A minibinder and its variants against a Streptomyces SMI1/KNR4 family protein

The target was an SMI1/KNR4 family protein from Streptomyces, or possibly one domain of it: MVWWAERFLWDGERPEWTWAPLKSVGPIRFGQSKEEVSAALGEPITAWDAKKYARWYPFDGVGIDTYYDQKTQTLAAVAVDACRGPQVSLDGTPLVGRLPSELETWLKETASTLEDPTLPEYVDGLRFGPRGEPYLLSLGLVLRCQQNGDHARCRPVFLAPQWAMRGQEWIEDLIPDTEWLTY

The starting design was a helical minibinder of 71 residues: MTAEELFRRLPYWQRQIVFMYLDLAKDKGVRTPEEFRELVEARKGLIEGMTEEEKKIFRRVLFEFFEEMVR

Here is the predicted structure of the unmutated complex.
């Protein structure tokens, strides 16, 4: 075993979280305050950290990054660390830590199933960010990659409905630039 | 076909890998094709899942994007 592998959780080692698209990720719900998220996770936040991290809060012990809408101060995005985060699945398909090639067919089929002409075109179907990230905004999903050694591993970012409906370009303005680096 | 057109034909998973290499090159101050080739070889695990035909297309896109980035 190489030393870097100690930081990568295999499927049997990950807590399993249920994702309800546009509503909740495991124990936390879009619309919660940072303090409510902290309570739901059982992970305390200091008052100093809460002020310092107005736009986001990293819950390193859980393996997620949380992002907050600045107008409402409510949870609007959750990024799951590909190496240390909980497993998050949709209809039995695990997303976190997968090789991106393993999810390509799933992504295309899911996008095709979800086509909805009542949605704005920039939300409907499969879209791509400027760095090639696939977006399924009707589910509030951005399926990013994170590097782990010589592998790219899936790092999903889950969105609240009000952020998902703004389209991909505006999401990048709302989340810190470091989230959008690919290494 | 242009590199941009080829990029849009890459499988989804390969598109992000292009930018992984470019971001790393920028971070390390790599400015020549020779240095970049060495960087790519040091991280060749990122492309191991590609067929040899896919690698040819991917490398063409990658190096043309690199040249654009450093120009």
């Amino acid at each position: 075993m190489v030393w870097w592998a100690e930081r990568f959780l295999w499927d049997g080692e990950r807590p399993e979280w249920t994702w309800a698209p546009l509503k909740s990720v495991g124990p936390i719900r879009f619309g919660q305050s940072k303090e409510e998220v902290s309570a739901a996770l059982g992970e305390p936040i200091t008052a100093w950290d809460a002020k310092k991290y107005a736009r986001w809060y990293p819950f390193d012990g859980v393996g997620i990054d949380t992002y907050y809408d600045q107008k409402t101060q409510t949870l609007a995005a959750v990024a799951v660390d590909a190496c240390r985060g909980p497993q998050v699945s949709l209809d039995g398909t695990p997303l976190v830590g997968r090789l991106p090639s393993e999810l390509e067919t799933w992504l295309k089929e899911t996008a095709s199933t979800l086509e909805d002409p009542t949605l704005p075109e920039y939300v409907d179907g499969l879209r791509f960010g400027p760095r090639g990230e696939p977006y399924l905004l009707s589910l509030g999903l951005v399926l990013r990659c994170q590097q782990n050694g010589d592998h790219a591993r899936c790092r999903p970012v889950f969105l609240a409905p009000q952020w998902a409906m703004r389209g991909q370009e505006w999401i990048e303005d709302l989340i810190p630039d470091t989230e959008w680096l690919t290494y | 076909m242009t590199a941009e057109e080829l990029f849009r034909r890459l499988p989804y998973w390969q598109r992000q890998i292009v930018f992984m290499y470019l971001d790393l090159a920028k971070d390390k101050g790599v400015r020549t094709p020779e240095e970049f080739r060495e960087l790519v070889e040091a991280r060749k695990g990122l492309i191991e899942g590609m067929t040899e035909e896919e690698k040819k297309i991917f490398r063409r896109v990658l190096f043309e994007f690199f040249e654009e980035m450093v120009r």

The site spanned a target helix bearing Pro100 and Glu104, strands bearing Phe128 and Cys145, and loops bearing Arg131, Asp150 and Tyr183. The binder laid its second helix across this surface, while its third met the region around target Asp150. All structures and effects described here were computed rather than measured, and may not reflect real binding. Each trial was made on, and compared with, the best design so far, called the parent sequence.

In the first trial, under Phe7Tyr, predicted affinity rose sharply. Phe7, in the binder's first helix, had made no steady contact, and the tyrosine only grazed target Gly132. Elsewhere, the backbone of binder Gly45 gained a hydrogen bond to target Asp150, but these small changes hardly explained so large a gain. The mutation was carried forward.

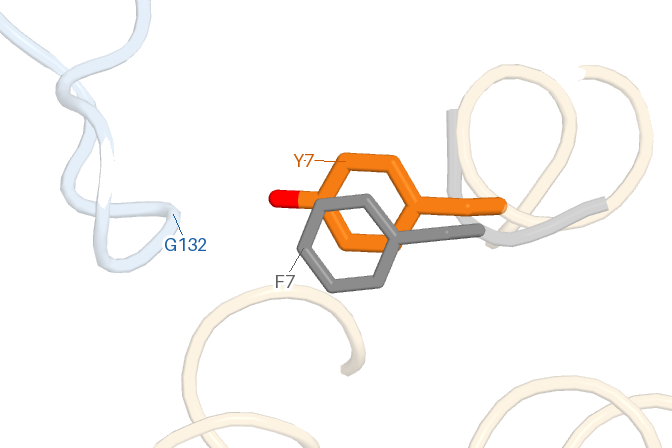
Phe7Tyr beside target Gly132, with the old side chain in gray, the new one in orange and the target in blue. These views use one predicted model apiece and draw its polar contacts as dashes; the description keeps to bonds found in a majority of the models.

In the Arg15Leu/Leu46Val variant, the modelled interaction was greatly weakened. Leu15, in the second helix, still lay against target Phe128 and Gly132. In the third helix, Leu46 had rested on target His151 and Ala152 and shared a backbone hydrogen bond with Asp150; valine met target Gln147 instead, and the binder shifted. Either the lost charge or the shorter, branched valine could have been responsible, and neither mutation was kept.

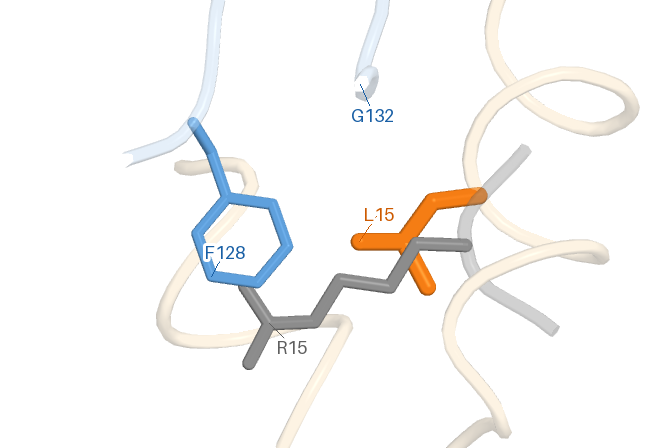
Arg15Leu with target Phe128 and Gly132.

The effect of Ala42Lys was to leave predicted engagement comparable to that of the parent sequence. Either side chain at this third-helix position merely brushed target Asp150, so the added positive charge apparently found no firm partner. Alanine was retained.

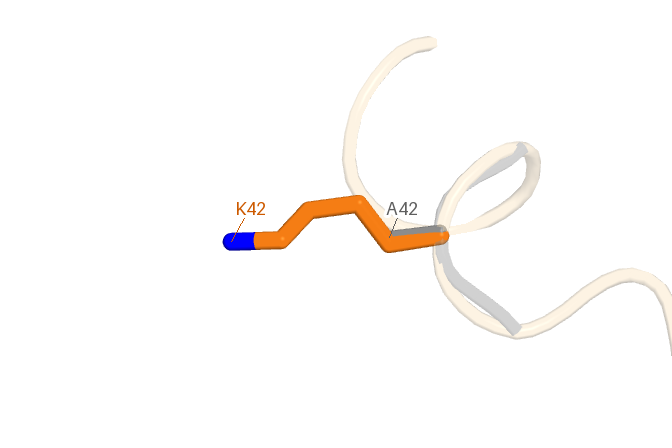
Ala42Lys, with no target residue near enough to be drawn.

What Arg15Met/Asp23Glu produced was much weaker predicted binding. Methionine kept the contacts with target Phe128 and Gly132, while residue 23, further along the second helix, exchanged a hydrogen bond to target Thr182 for packing against Tyr183. Binder Gln16 lost some of its packing, and binder Gly45 its bond to target Asp150. The pair was discarded. Two poor variants now lacked Arg15, suggesting that it offered more than a nonpolar surface, although it was never changed alone.

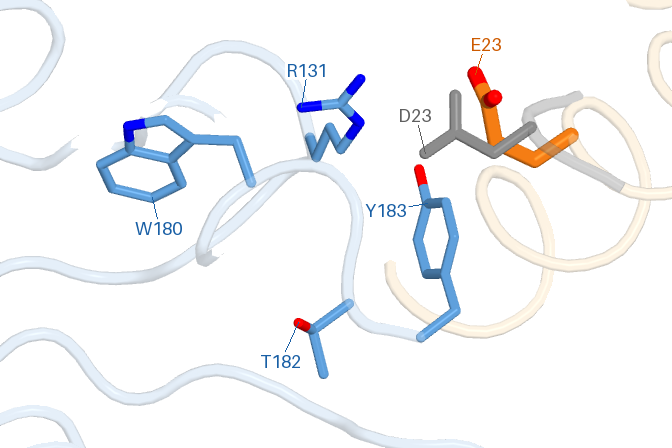
Asp23Glu among target Arg131, Trp180, Thr182 and Tyr183.

With Tyr12Lys, the binder was predicted to hold the target far less tightly. Tyr12, in the second helix, had lain against target Glu104, Leu107, Lys108, Leu126 and Phe128, its backbone hydrogen-bonded to Glu104. The variant could not be placed with confidence and was dropped. A positive charge may have been unwelcome on this partly nonpolar patch beside target Lys108.

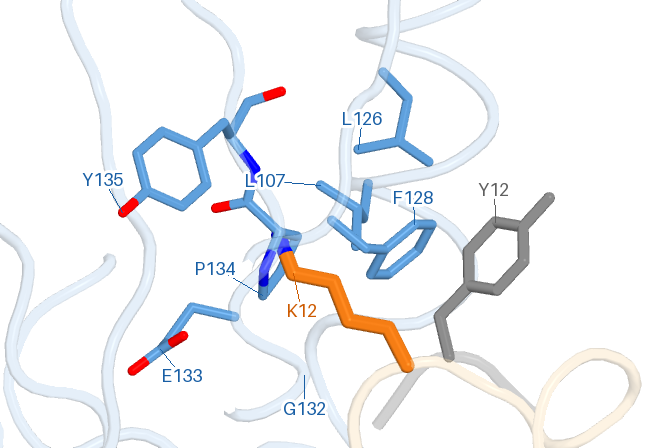
Tyr12Lys laid onto the pose of the parent sequence, near target Leu107, Leu126 and Phe128.

Under Phe58Asn, computed affinity held about steady. Neither residue made lasting contact with the target from this position in the fourth helix, which probably accounted for the indifference. The parent sequence stood.

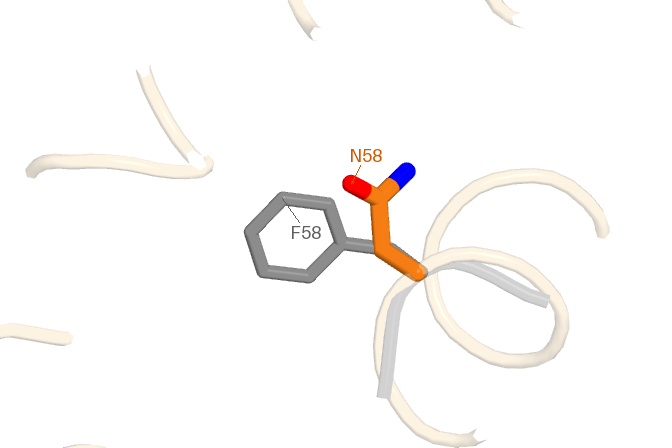
Phe58Asn, with no target residue close enough to show.

In the Gln16Ile/Phe19Ile variant, the predicted interaction was severely weakened. From the second helix, Gln16 had hydrogen-bonded to the backbone of target Leu143 and Cys145, and Phe19 had leaned on target Arg131. No reliable binding arrangement remained, and the pair was rejected. An isoleucine side chain offers neither an amide for such bonds nor a flat face for an arginine, so either loss might have mattered.

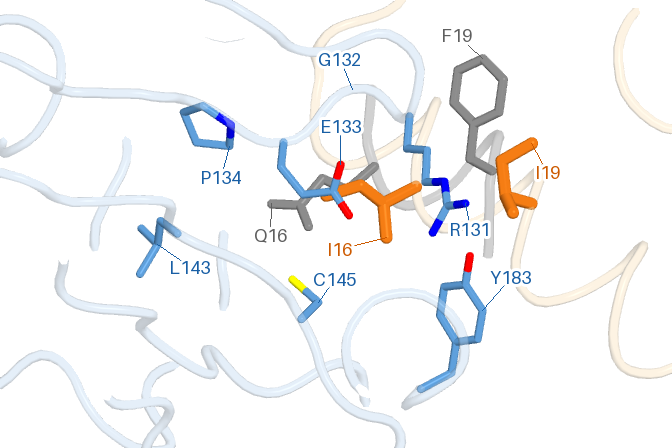
Gln16Ile/Phe19Ile with target Arg131, Leu143 and Cys145.

Arg43Gln/Gly45Tyr reduced modelled engagement far below that of the parent sequence and was set aside. Binder Arg43 had hydrogen-bonded to target Gln147, which the shorter glutamine scarcely reached. Binder Tyr45 lay against target Asp150, but both it and neighbouring Leu46 lacked the earlier backbone bonds to that residue. Glycine may have allowed a close backbone approach that tyrosine prevented, though the two mutations were not separated.

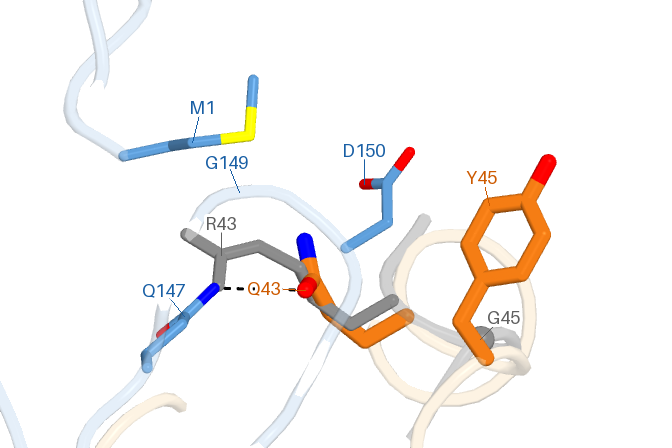
Arg43Gln/Gly45Tyr near target Gln147, Gly149 and Asp150.

Ile17Trp produced much weaker computed binding. In the second helix, isoleucine had only skimmed target Ala152, whereas tryptophan reached target Cys145, Gln147 and Tyr183. The binder shifted, however, and its Tyr12 lost the bond to target Glu104 and contact with Lys108 and Leu126. The bulky ring seemed to win its contacts by displacing the helix, and it was not kept.

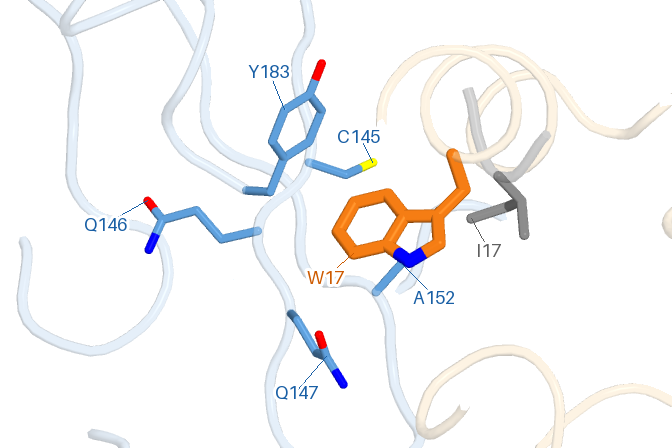
Ile17Trp with target Cys145, Gln147, Ala152 and Tyr183.

With Phe19Val, the binder appeared in the prediction to bind far less tightly. Where phenylalanine had supported packing against target Arg131, valine gave no dependable placement at all. This single mutation pointed to a need for the ring, perhaps because valine is too short to cover the arginine and is less suited to a helix. Phenylalanine stayed.

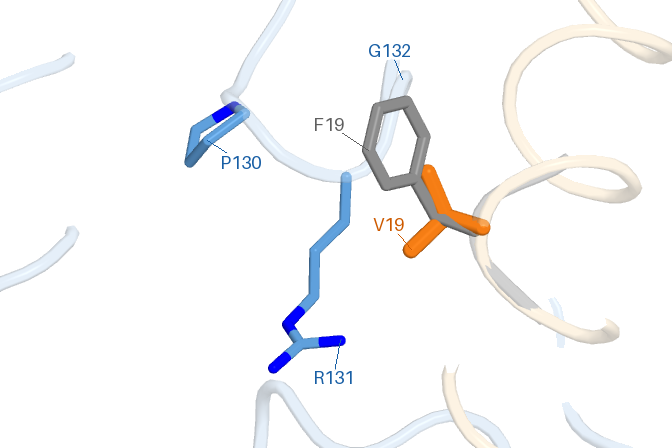
Phe19Val beside target Pro130, Arg131 and Gly132.

Under Tyr12Gly/Arg43Tyr, predicted affinity went up. Glycine gave up the ring's packing but kept the backbone bond to target Glu104, and Tyr43 settled on target Gly149 in place of the arginine's bond to Gln147. Binder Gln16 gained a backbone-to-backbone bond with target Arg131, and binder Leu24 met target Gln147. Removing bulk may have let the second helix sit closer, but neither mutation could be credited alone. Both entered the parent sequence.

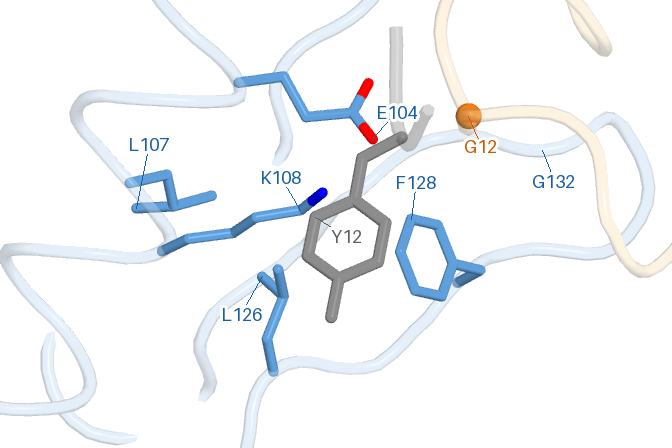
Tyr12Gly with target Glu104, Leu107, Lys108, Leu126 and Phe128.

In the Asp27Arg variant, the modelled interaction was essentially preserved. From the second helix, arginine reached target Tyr183 where aspartate had made no steady contact, while binder Met20 lost its hold on target Gln146. Gains and losses may have cancelled, and the parent sequence was left as it was.

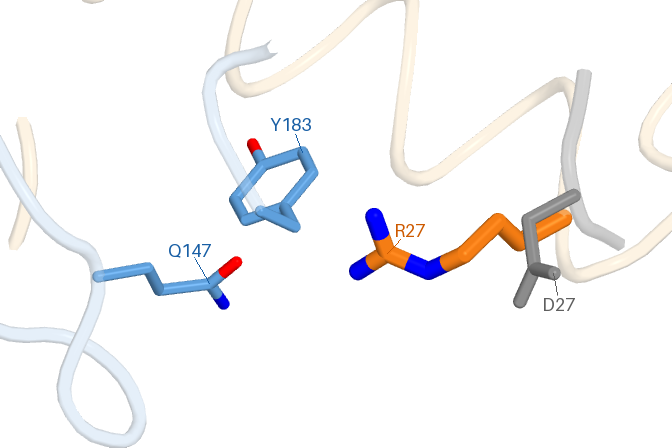
Asp27Arg near target Gln147 and Tyr183.

The effect of Gln16Trp/Phe19Tyr was a steep fall in predicted engagement. The variant had no convincing position on the target and was dropped. Tryptophan was probably too large to reproduce the glutamine's bonds to target Leu143 and Cys145, although the hydroxyl added to the ring that had faced target Arg131 could also have contributed.

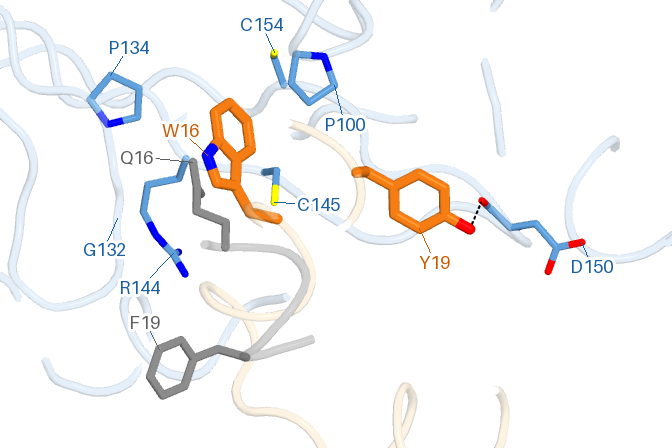
Gln16Trp/Phe19Tyr with target Gly132, Pro134, Arg144 and Cys145.

What Asp23Glu/Asp27Arg produced was tighter predicted binding. Binder residue 23 traded a salt bridge with target Arg131 for packing against Tyr183, and Arg27 lightly touched target Gln147 and Tyr183. Binder Phe19 and Met20 also closed on that tyrosine. Since Asp27Arg alone had changed little, the longer glutamate seemed responsible, by itself or together with the arginine. This cast further suspicion on Arg15Met in the earlier pairing. Both new mutations were carried forward.

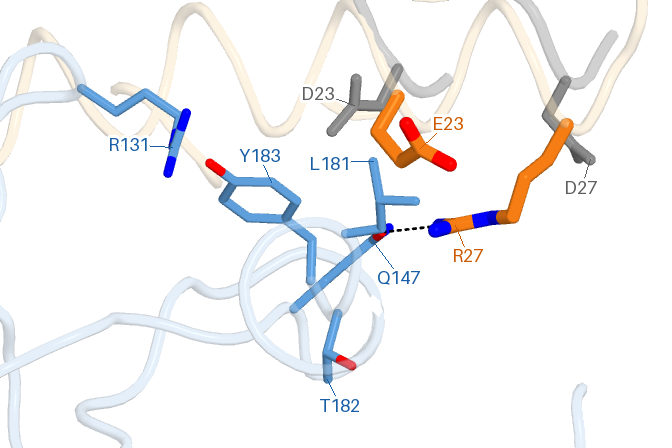
Asp23Glu/Asp27Arg among target Arg131, Gln147, Thr182 and Tyr183.

With Arg27Tyr, the binder was expected to bind much less tightly. The tyrosine lay against target Trp3 instead of Gln147 and Tyr183, and hydrogen bonds were lost from binder Tyr7, Trp13 and Gln16 to target Pro130, Glu104 and Arg131, respectively. The new contact may have drawn the binder off its seat. Arginine was retained.

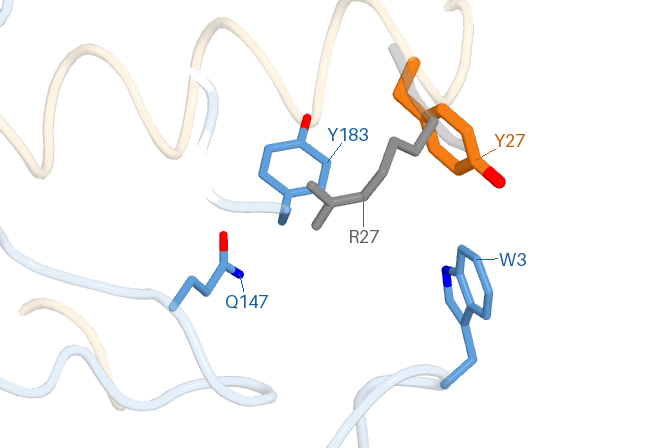
Arg27Tyr with target Trp3, Gln147 and Tyr183.

Under Phe19His/Arg27Leu, computed affinity dropped steeply. The smaller, more polar histidine kept contact with target Arg131 but not Tyr183, and leucine, like tyrosine before it, met target Trp3. Binder Gly12 and Trp13 lost their backbone bonds to target Glu104. Either mutation could have loosened the helix, and neither was adopted.

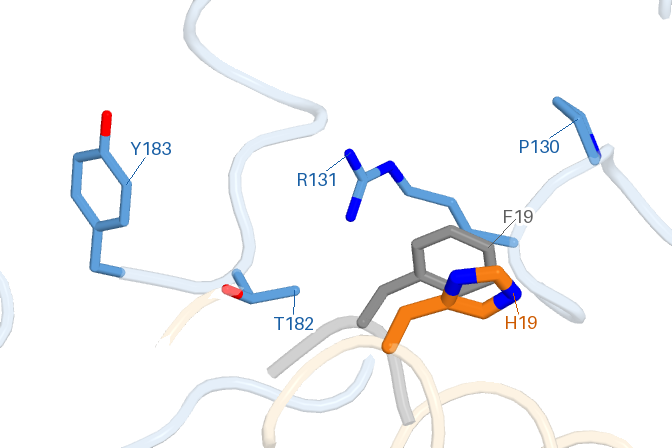
Phe19His beside target Pro130, Arg131, Thr182 and Tyr183.

The best design of the series, predicted to bind far better than the start, carried Phe7Tyr/Tyr12Gly/Asp23Glu/Asp27Arg/Arg43Tyr: MTAEELYRRLPGWQRQIVFMYLELAKRKGVRTPEEFRELVEAYKGLIEGMTEEEKKIFRRVLFEFFEEMVR

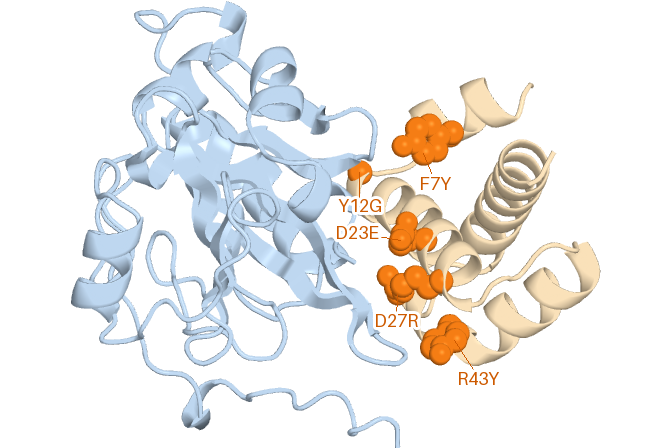
The final complex, with the target in pale blue, the binder in pale orange and the side chains that differ from the start as orange spheres.

The predictions favored an interface carried by the binder's second helix: Trp13 against the target helix at Pro100 to Glu104, the amide of Gln16 bonded to the backbone of target Leu143 and Cys145, and the nonpolar ring of Phe19 on target Arg131, with binder Met20 and Glu23 joining it around target Tyr183. Binder residues 44 to 46 held target Asp150 through backbone hydrogen bonds. Tyrosine was preferred at binder position 7, where it ultimately bonded to the backbone of target Pro130. On the evidence of paired mutations only, the predictions also favored binder Gly12 with Tyr43, and keeping Arg15, Gln16, Gly45 and Leu46. They disfavored lysine at position 12, a bulky ring at 17, a small branched residue at 19, and aromatic or nonpolar residues at 27. New side-chain contacts were generally a poor exchange, in these models, for hydrogen bonds involving the backbone.